# Tuning a nanobody against a fungal inhibitor I9 domain

The residue to know at this site is a leucine on one of the target's loops, which the nanobody surrounds with side chains from CDR1, CDR3 and its framework. The target is an inhibitor I9 domain-containing protein from Pezizomycotina, and the sequence may cover just one domain of it.

Target: MPTYIVTCKDDASPEQVESAKQHAKDQGGKITHEYSLIKGFAVEYPNDAVQTLESHEHIQTVEADQEVRTQ

Starting nanobody: ELQLVESGGGLVQAGGSLTVSCAASGRKLSHFHQAWSRQAPGKERELVAGISHLGHTHYADTVKGRFTISRDNAKNTLYLQMNSLKPEDTAMYYCAAEPFSPRHGGDPHIYWGQGTQVTVSG

This is the structural model for those sequences.
């Protein structure tokens, strides 16, 4: 499964950020990292389901983490 | 390795403005999420503003509308513009960065600067 970098909306509460993470897990995603400096997380997520992540009410952006180069 | 050095702190009167800067070296800030945190005497460190590697910003409610975080990738420098300063904004201000992707940075690690003091007098 590809990894996605997810940011939540500026007005999202900690509970709403947790809700976004739970939504991702319910859809078959695996949280790989929770950011400390911004409201967001990294998640391995089914590529064919990414729209359900992008459309979530508390999610602002979803970006594919490109697996092209290791450097 | 990423190194962060803050500057621009000082004494300012209430209602005034100040910009603090964070110069980064060793790695590009565009590969990190960044934030400004602050710690007042006797209080816990508080996240003030964050900026994602793509430029999406977040603010604490206590500074929203008064503070602006920004990044200049060409200068590899993070900024915090602070307007309408209040005595309760008095704190040591810290620049912080964390890799946006484990694939680009290895260990998830938060890098911190040494801080710059901002003092707001009434």
């Amino acid at each position: 499964m590809p990894t996605y970098i997810v940011t939540c909306k500026d007005d999202a509460s900690p509970e709403q950020v947790e809700s976004a993470k739970q939504h991702a897990k319910d859809q078959g995603g695996k949280i790989t990292h929770e950011y400390s400096l911004i409201k967001g997380f990294a998640v391995e997520y089914p590529n064919d389901a990414v729209q359900t992540l992008e459309s979530h009410e508390h999610i602002q952006t979803v970006e594919a983490d490109q697996e092209v180069r290791t450097q | 390795e990423l190194q962060l050095v803050e500057s621009g702190g000082g004494l300012v009167q209430a209602g005034g403005s100040l910009t603090v800067s964070c110069a980064a070296s060793g790695r590009k800030l565009s590969h990190f999420h960044q934030a400004w945190s602050r710690q007042a005497p006797g209080k816990e460190r508080e996240l003030v503003a964050g900026i994602s590697h793509l430029g999406h910003t977040h603010y604490a409610d206590t500074v929203k509308g008064r503070f602006t975080i920004s990044r200049d990738n060409a200068k590899n420098t993070l900024y915090l513009q602070m307007n309408s300063l209040k005595p309760e904004d008095t704190a040591m201000y810290y620049c912080a960065a964390e890799p946006f992707s484990p694939r680009h940075g290895g260990d998830p690690h938060i890098y911190w600067g040494q801080g710059t003091q901002v003092t707001v007098s009434g």

Nothing here has been tested at the bench: the structures and all changes in binding are computed. Numbering runs sequentially along each chain and follows no antibody scheme.

At the start, binder Ala35, Leu47, Ala96, Glu98 and Ile110 enclose that leucine, target Leu37. CDR2 reaches target Cys8, Asp10, Gln60 and Glu63, while CDR3 meets target Tyr35 and the acidic loop bearing Asp65 and Glu67. Every swap is made in the nanobody, on the best version so far, called the working design.

## 1. His58 to Gln

His58, in CDR2, hydrogen-bonds to the backbone of target Cys8 and rests against target Asp10 and Lys39. With Gln in its place, predicted affinity increases, and this becomes the working design.

Gln keeps those contacts, adds a hydrogen bond to the backbone of target Lys39 and reaches target Ile38. Its flexible amide can donate and accept at once, which probably suits this exposed backbone.

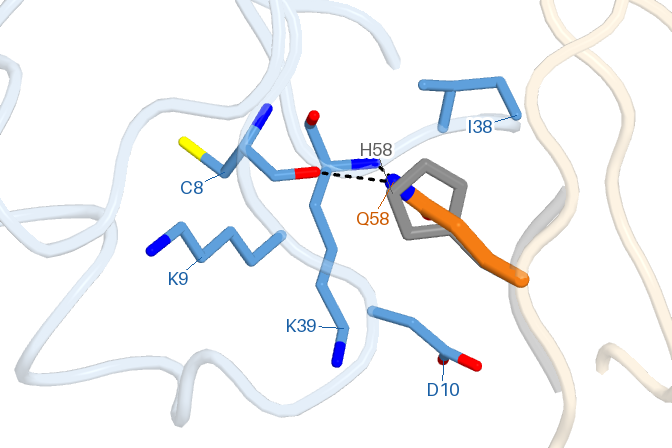
His58 to Gln near target Cys8, Asp10, Ile38 and Lys39, with the old side chain gray, the new one orange and target residues blue. The close-ups each come from a single predicted structure, whose polar contacts are dashed; the text follows the consensus of the predictions, so the two can differ.

## 2. Arg103 to Ser, His104 to Leu

In the working design's CDR3, Arg103 lies against target Glu67 and forms a salt bridge with target Asp65, while His104 touches target Val68. Computed binding is about the same after the swaps, so neither is kept.

Ser103 hydrogen-bonds to target Asp65 through side chain and backbone, Leu104 finds no lasting partner, and binder Phe100 settles against target Tyr35. The new contacts may offset the lost ones.

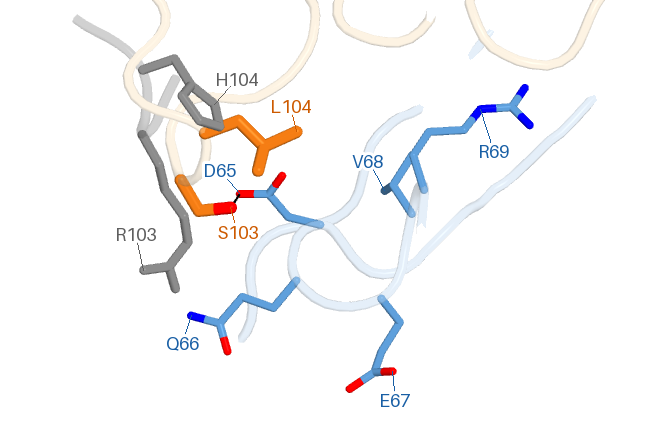
Arg103 to Ser and His104 to Leu beside the target stretch from Asp65 to Arg69.

## 3. Gly50 to Met, Ala96 to Val

Gly50 in CDR2 only grazes target Leu37 and Ile38, and Ala96 in CDR3 sits against that same leucine. This design is predicted to bind more weakly and is set aside.

Both new side chains contact target Leu37, but binder Ile110 loses it, and a new hydrogen bond from binder Glu98 to target His33 does not compensate. The pocket is probably overfilled, though either swap could be responsible.

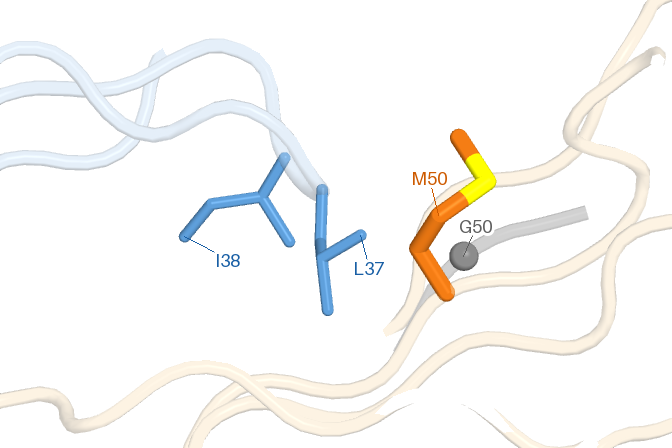
Gly50 to Met beside target Leu37 and Ile38.

## 4. Gln58 to Ser, His104 to Tyr

Gln58 bonds to the backbone of target Cys8 and Lys39, and His104 leans on target Val68. Computed binding goes down, and the working design stands.

Ser58 merely brushes target Asp10, and Tyr104 only skims target Gln66, Glu67 and Val68. Serine looks too short to reach the backbone, but the looser contact at binder position 104 may also matter.

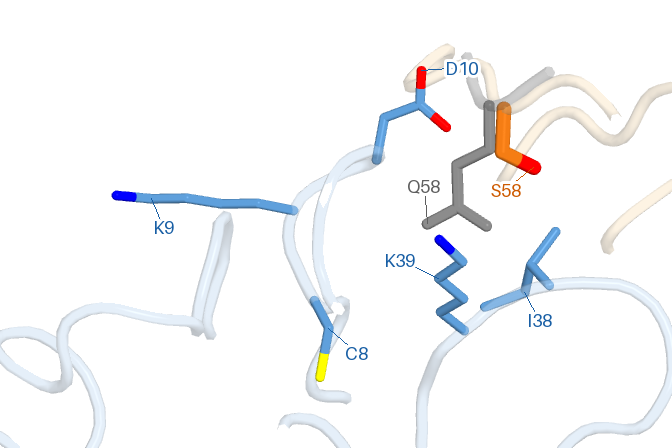
Gln58 to Ser near target Cys8, Asp10, Ile38 and Lys39.

## 5. His31 to Tyr, Phe100 to Ala

His31 in CDR1 has no stable target contact. Phe100 in CDR3 touches target Ile5 and hydrogen-bonds through its backbone to target Tyr35. The pair is predicted to bind more tightly, and both swaps carry forward.

Ala100 keeps the backbone bond and gives up the packing, while Tyr31 has no firm partner in this model. The Phe ring appears dispensable, but the contacts do not explain the gain.

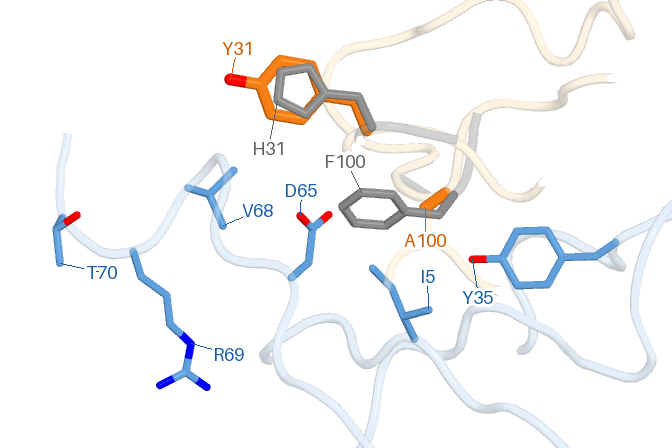
Phe100 to Ala and His31 to Tyr, with target Ile5, Tyr35, Asp65 and Val68.

## 6. Ala96 to Gly

This swap removes the methyl group that Ala96 presents to target Leu37. Predicted affinity hardly moves, and Ala stays.

Gly96 scarcely reaches the leucine, but binder Trp112 now meets it, and binder Glu98 bonds to target His33. The neighbours seem able to make up for a small gap.

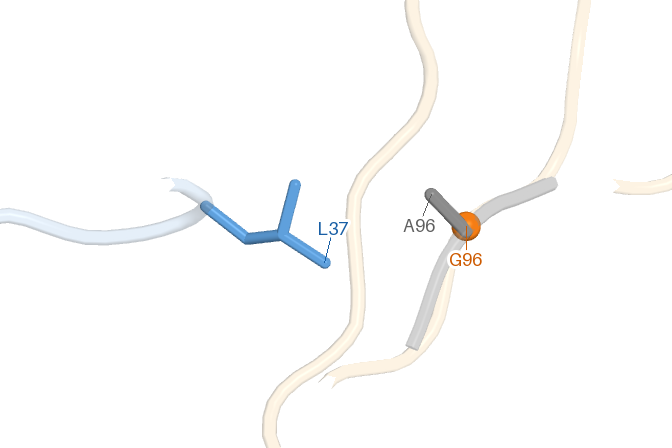
Ala96 to Gly next to target Leu37.

## 7. His56 to Tyr, Pro102 to Ala

His56 in CDR2 lies on target strand residues Gln60 and Thr61, and Pro102 in CDR3 touches target Ala42. Computed binding goes up, so both swaps join the working design.

Tyr56 covers the same residues as His did. The backbone of Ala102 now bonds to target Asp65, and binder Arg103 gains hydrogen bonds to that aspartate too. Proline lacks a backbone NH, so supplying one near a carboxylate is a plausible benefit, although Tyr56 may share the credit.

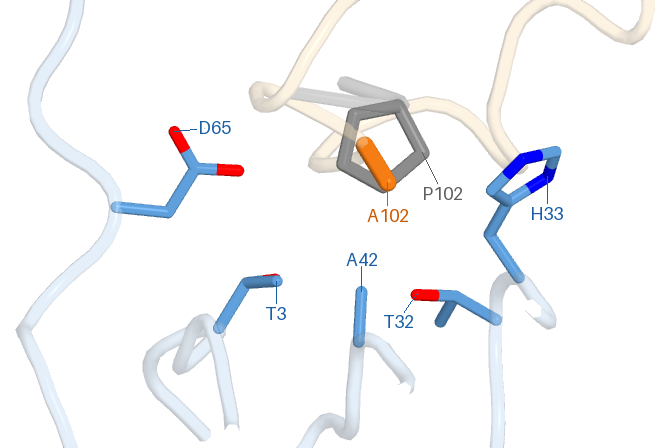
Pro102 to Ala among target Thr3, His33, Ala42 and Asp65.

## 8. Thr57 to Arg, Ser101 to Asp

Thr57 in CDR2 makes glancing contact with target Asp10, and Ser101 in CDR3 hydrogen-bonds to target Asp65. Predicted affinity decreases, and both swaps are dropped.

Arg57 engages no more than Thr did. Asp101 loses the serine's bond, and binder Arg103 loses part of its hold on target Asp65. A likely cause is replacing a donor with a negative charge beside an acidic loop.

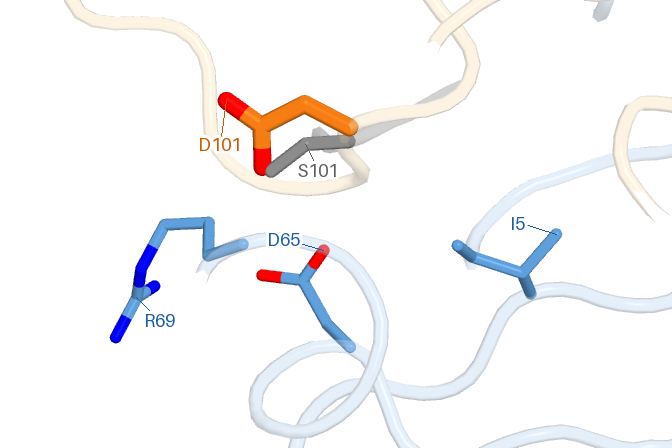
Ser101 to Asp near target Ile5, Asp65 and Arg69.

## 9. Gln58 to Glu, Arg103 to Trp

Gln58 bridges the backbone of target Cys8 and Lys39, while Arg103 bonds to target Asp65 and runs along target Gln66 and Glu67. The result is predicted to bind more weakly and is not kept.

Glu58 retains the bond to target Lys39 but not to Cys8, as expected of a carboxylate that cannot donate. Trp103 touches only target Glu67. Either loss could account for the decline.

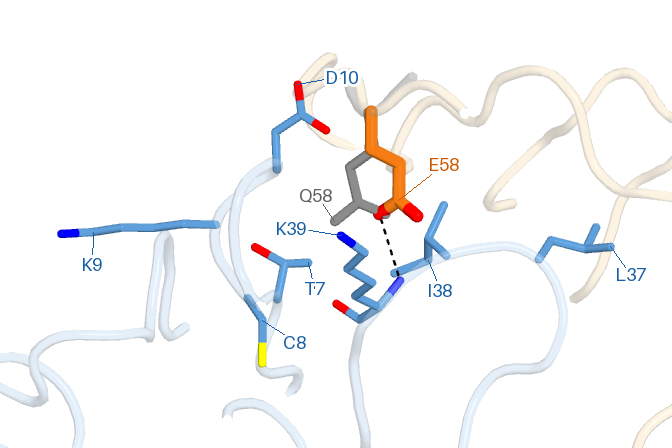
Gln58 to Glu near target Cys8, Asp10, Ile38 and Lys39.

## 10. Tyr56 to Ile, Gln58 to Lys

Tyr56 covers target Gln60 and Thr61, and Gln58 makes its backbone bonds while nestled against target Asp10, Ile38 and Lys39. Computed binding goes down sharply, leaving the working design as it is.

Ile56 keeps only target Thr61, and Lys58 only target Asp10. Binder His53 stops packing against target Glu63, and binder Tyr59 and Ala102 lose their backbone bonds to the target. The disruption seems to spread, and a positive charge near Asp10 does not rescue it.

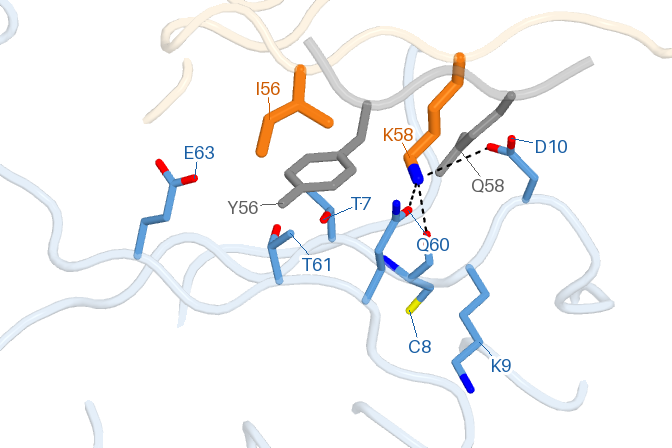
Gln58 to Lys and Tyr56 to Ile, with target Cys8, Asp10, Gln60, Thr61 and Glu63.

## 11. Gly50 to Asp, Asp107 to Ile

Gly50 sits just within reach of target Leu37 and Ile38, whereas Asp107 in CDR3 has no regular partner. Predicted affinity decreases greatly, and the pair is discarded.

Asp50 presses on both hydrophobic residues, and Ile107 remains unengaged. Binder Gln58 loses target Ile38 and its bond to target Lys39, and binder Tyr59 loses its bond to target Asp10. Burying a charge in a tight, greasy spot is the likelier cause, though it is not tested alone.

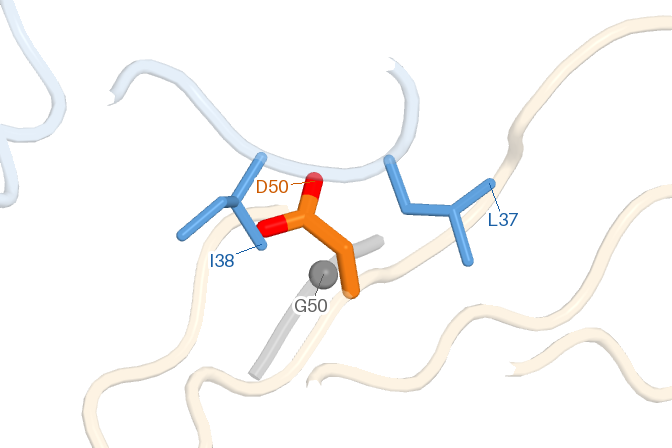
Gly50 to Asp beside target Leu37 and Ile38.

## 12. Leu54 to Tyr, Ala96 to Tyr

Leu54 in CDR2 rests on target Glu63, and Ala96 on target Leu37. With tyrosine at both, the nanobody is predicted to bind more weakly, so neither goes forward.

Each ring keeps its predecessor's partner. Binder Tyr56, however, leaves target Thr61, touches target Lys9, and bonds to target Gln60 and the Asp10 backbone. The added bulk may shift how the nanobody sits, at a cost the new bonds do not repay.

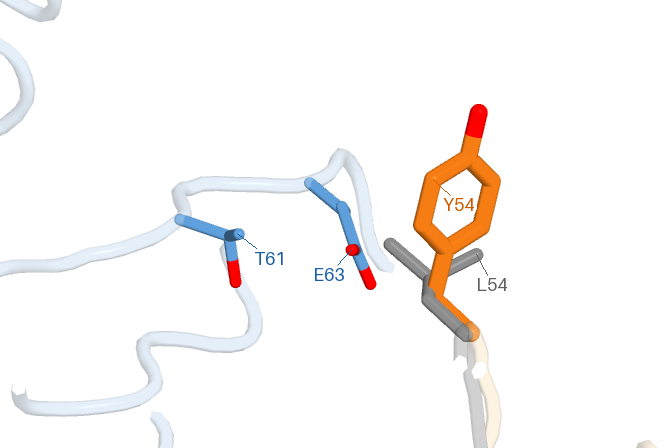
Leu54 to Tyr near target Thr61 and Glu63.

## 13. Tyr31 to Arg, Ser101 to Asp

In the current working design, Tyr31 lies against target Val68 and Gln71, and Ser101 bonds to target Asp65. Computed binding goes down, and both swaps are left behind.

Arg31 only brushes target Gln71, Asp101 sits near the like charge of target Glu67, and binder Arg103 loses its backbone bond to target Asp65. The echo of design 8 points to repulsion, although losing the Tyr31 ring may contribute.

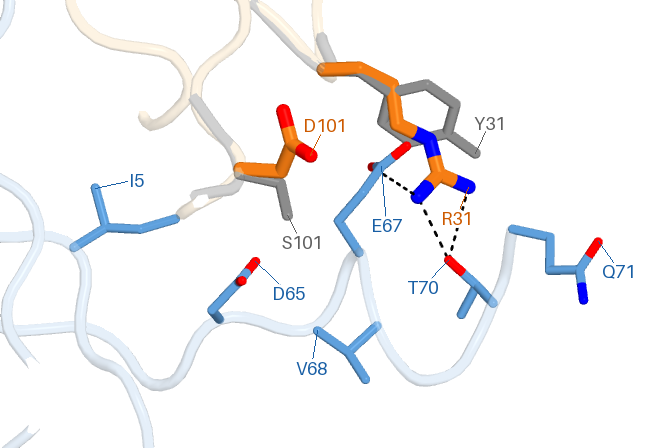
Ser101 to Asp and Tyr31 to Arg, with target Asp65, Glu67, Val68 and Gln71.

## 14. Gln58 to Val

Here Gln58, with its bonds to the backbone of target Cys8 and Lys39, is swapped alone. Predicted affinity decreases, so Gln remains.

Val still touches target Asp10 and Lys39, but it misses target Ile38 and its side chain cannot hydrogen-bond. This supports the idea that the position needs both reach and an amide.

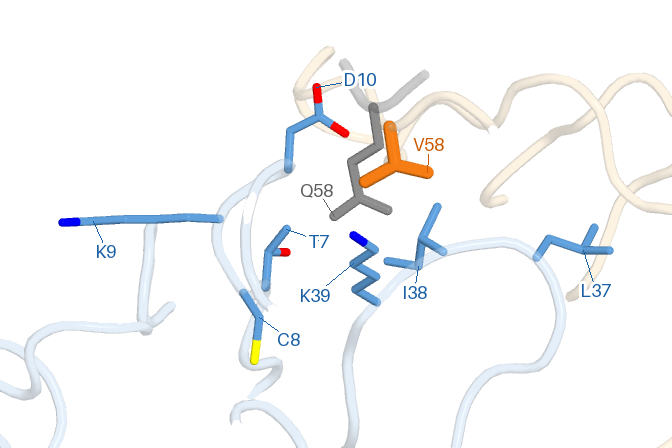
Gln58 to Val near target Cys8, Asp10, Ile38 and Lys39.

## 15. Ile51 to Asn

Ile51 in CDR2 has only marginal contact with target Ile38. Computed binding is essentially unchanged, and the working design keeps Ile.

Asn is just as peripheral, which probably explains why the change in polarity matters so little to the interface.

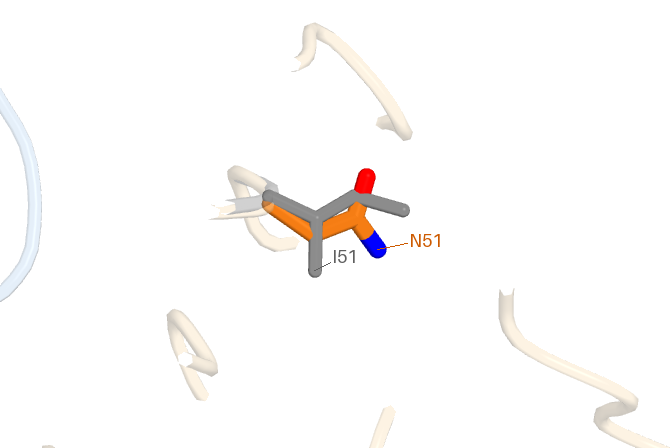
Ile51 to Asn, with no target residue close enough to be drawn.

## 16. Gly26 to Tyr, Tyr31 to Phe

In CDR1, Gly26 makes no consistent contact, and Tyr31 meets target Val68 and Gln71. This design is predicted to bind about as tightly as the working design and is not adopted.

Tyr26 finds no steady partner either, while Phe31 rests on target Arg69 instead. The hydroxyl at binder position 31 seems unnecessary.

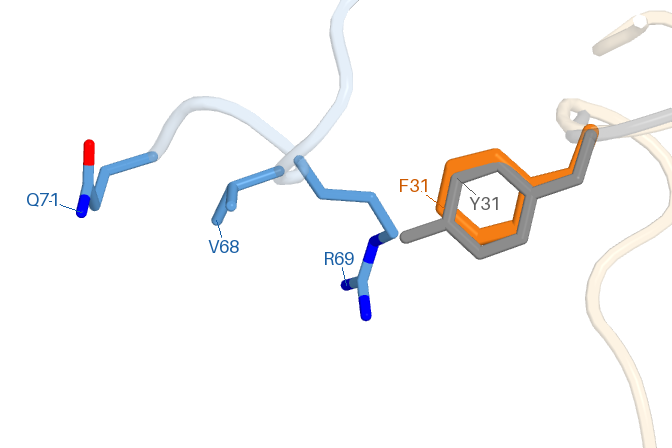
Tyr31 to Phe near target Val68, Arg69 and Gln71.

## 17. Ser52 to Leu

Ser52 in CDR2 lightly touches target Thr7 and Ile38. Predicted affinity decreases steeply with Leu, so Ser stays.

Leu packs against both residues, but neighbouring binder His53 loses its packing on target Glu63. The larger side chain probably acts as a wedge between CDR2 and the target.

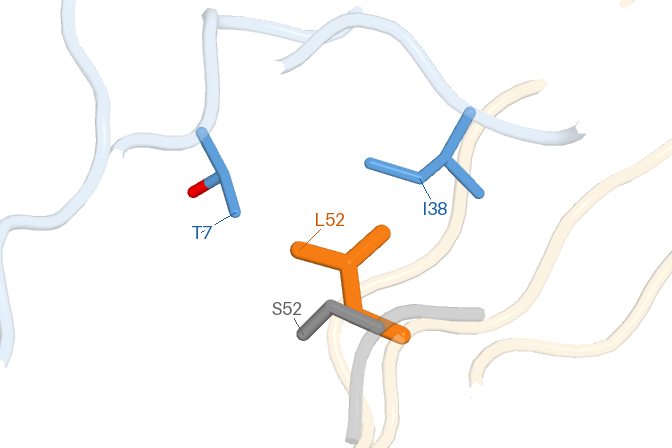
Ser52 to Leu beside target Thr7 and Ile38.

## What this target wants from a binder

The best overall is design 7, which carries His31 to Tyr, His56 to Tyr, His58 to Gln, Phe100 to Ala and Pro102 to Ala. It is predicted to bind far more tightly than the start, and its interface is modelled with confidence.

Final nanobody: ELQLVESGGGLVQAGGSLTVSCAASGRKLSYFHQAWSRQAPGKERELVAGISHLGYTQYADTVKGRFTISRDNAKNTLYLQMNSLKPEDTAMYYCAAEPASARHGGDPHIYWGQGTQVTVSG

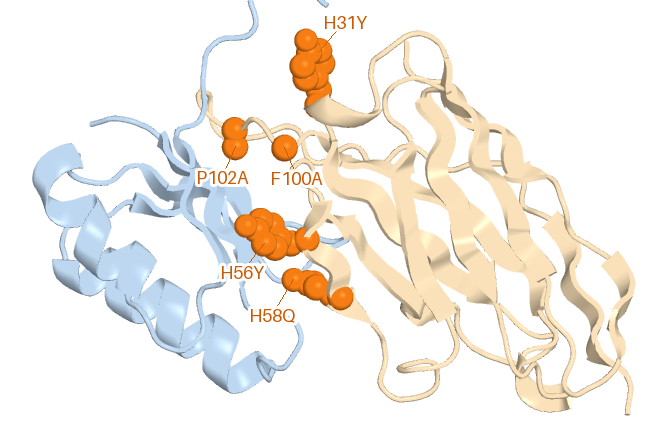
The whole final complex, with the target pale blue, the binder pale orange and side chains that differ from the start as orange spheres.

The predictions favor a snug hydrophobic pocket for target Leu37, built from binder Ala35, Leu47, Ala96 and Ile110. Binder Glu98 bonds to the backbone of target Ser36 and Leu37, and binder His33 covers target Tyr35 and Ile38. Of these binder positions only 96 is varied: Gly is tolerated, while Val and Tyr appear in pairs with weaker predicted binding.

In CDR2, the clearest preference is Gln58, whose neutral amide reaches the target backbone. Around it, binder Tyr56 lies on target Gln60 and Thr61, binder His53 and Leu54 meet target Glu63, and binder Tyr59 and Lys64 hold target Asp10.

At the acidic loop, the predictions favor hydrogen-bond donors for target Asp65, supplied by binder Ser101 and the backbone of Ala102 and Arg103. Ala suffices at binder position 100, and either Tyr or Phe serves at 31.

They argue against Asp at binder position 101, against giving up the amide at 58, and against bulk at 52 or, on the evidence of paired swaps, bulk or negative charge at 50. Gly50 and Ser52 hardly touch the target, yet the predictions favor leaving them small.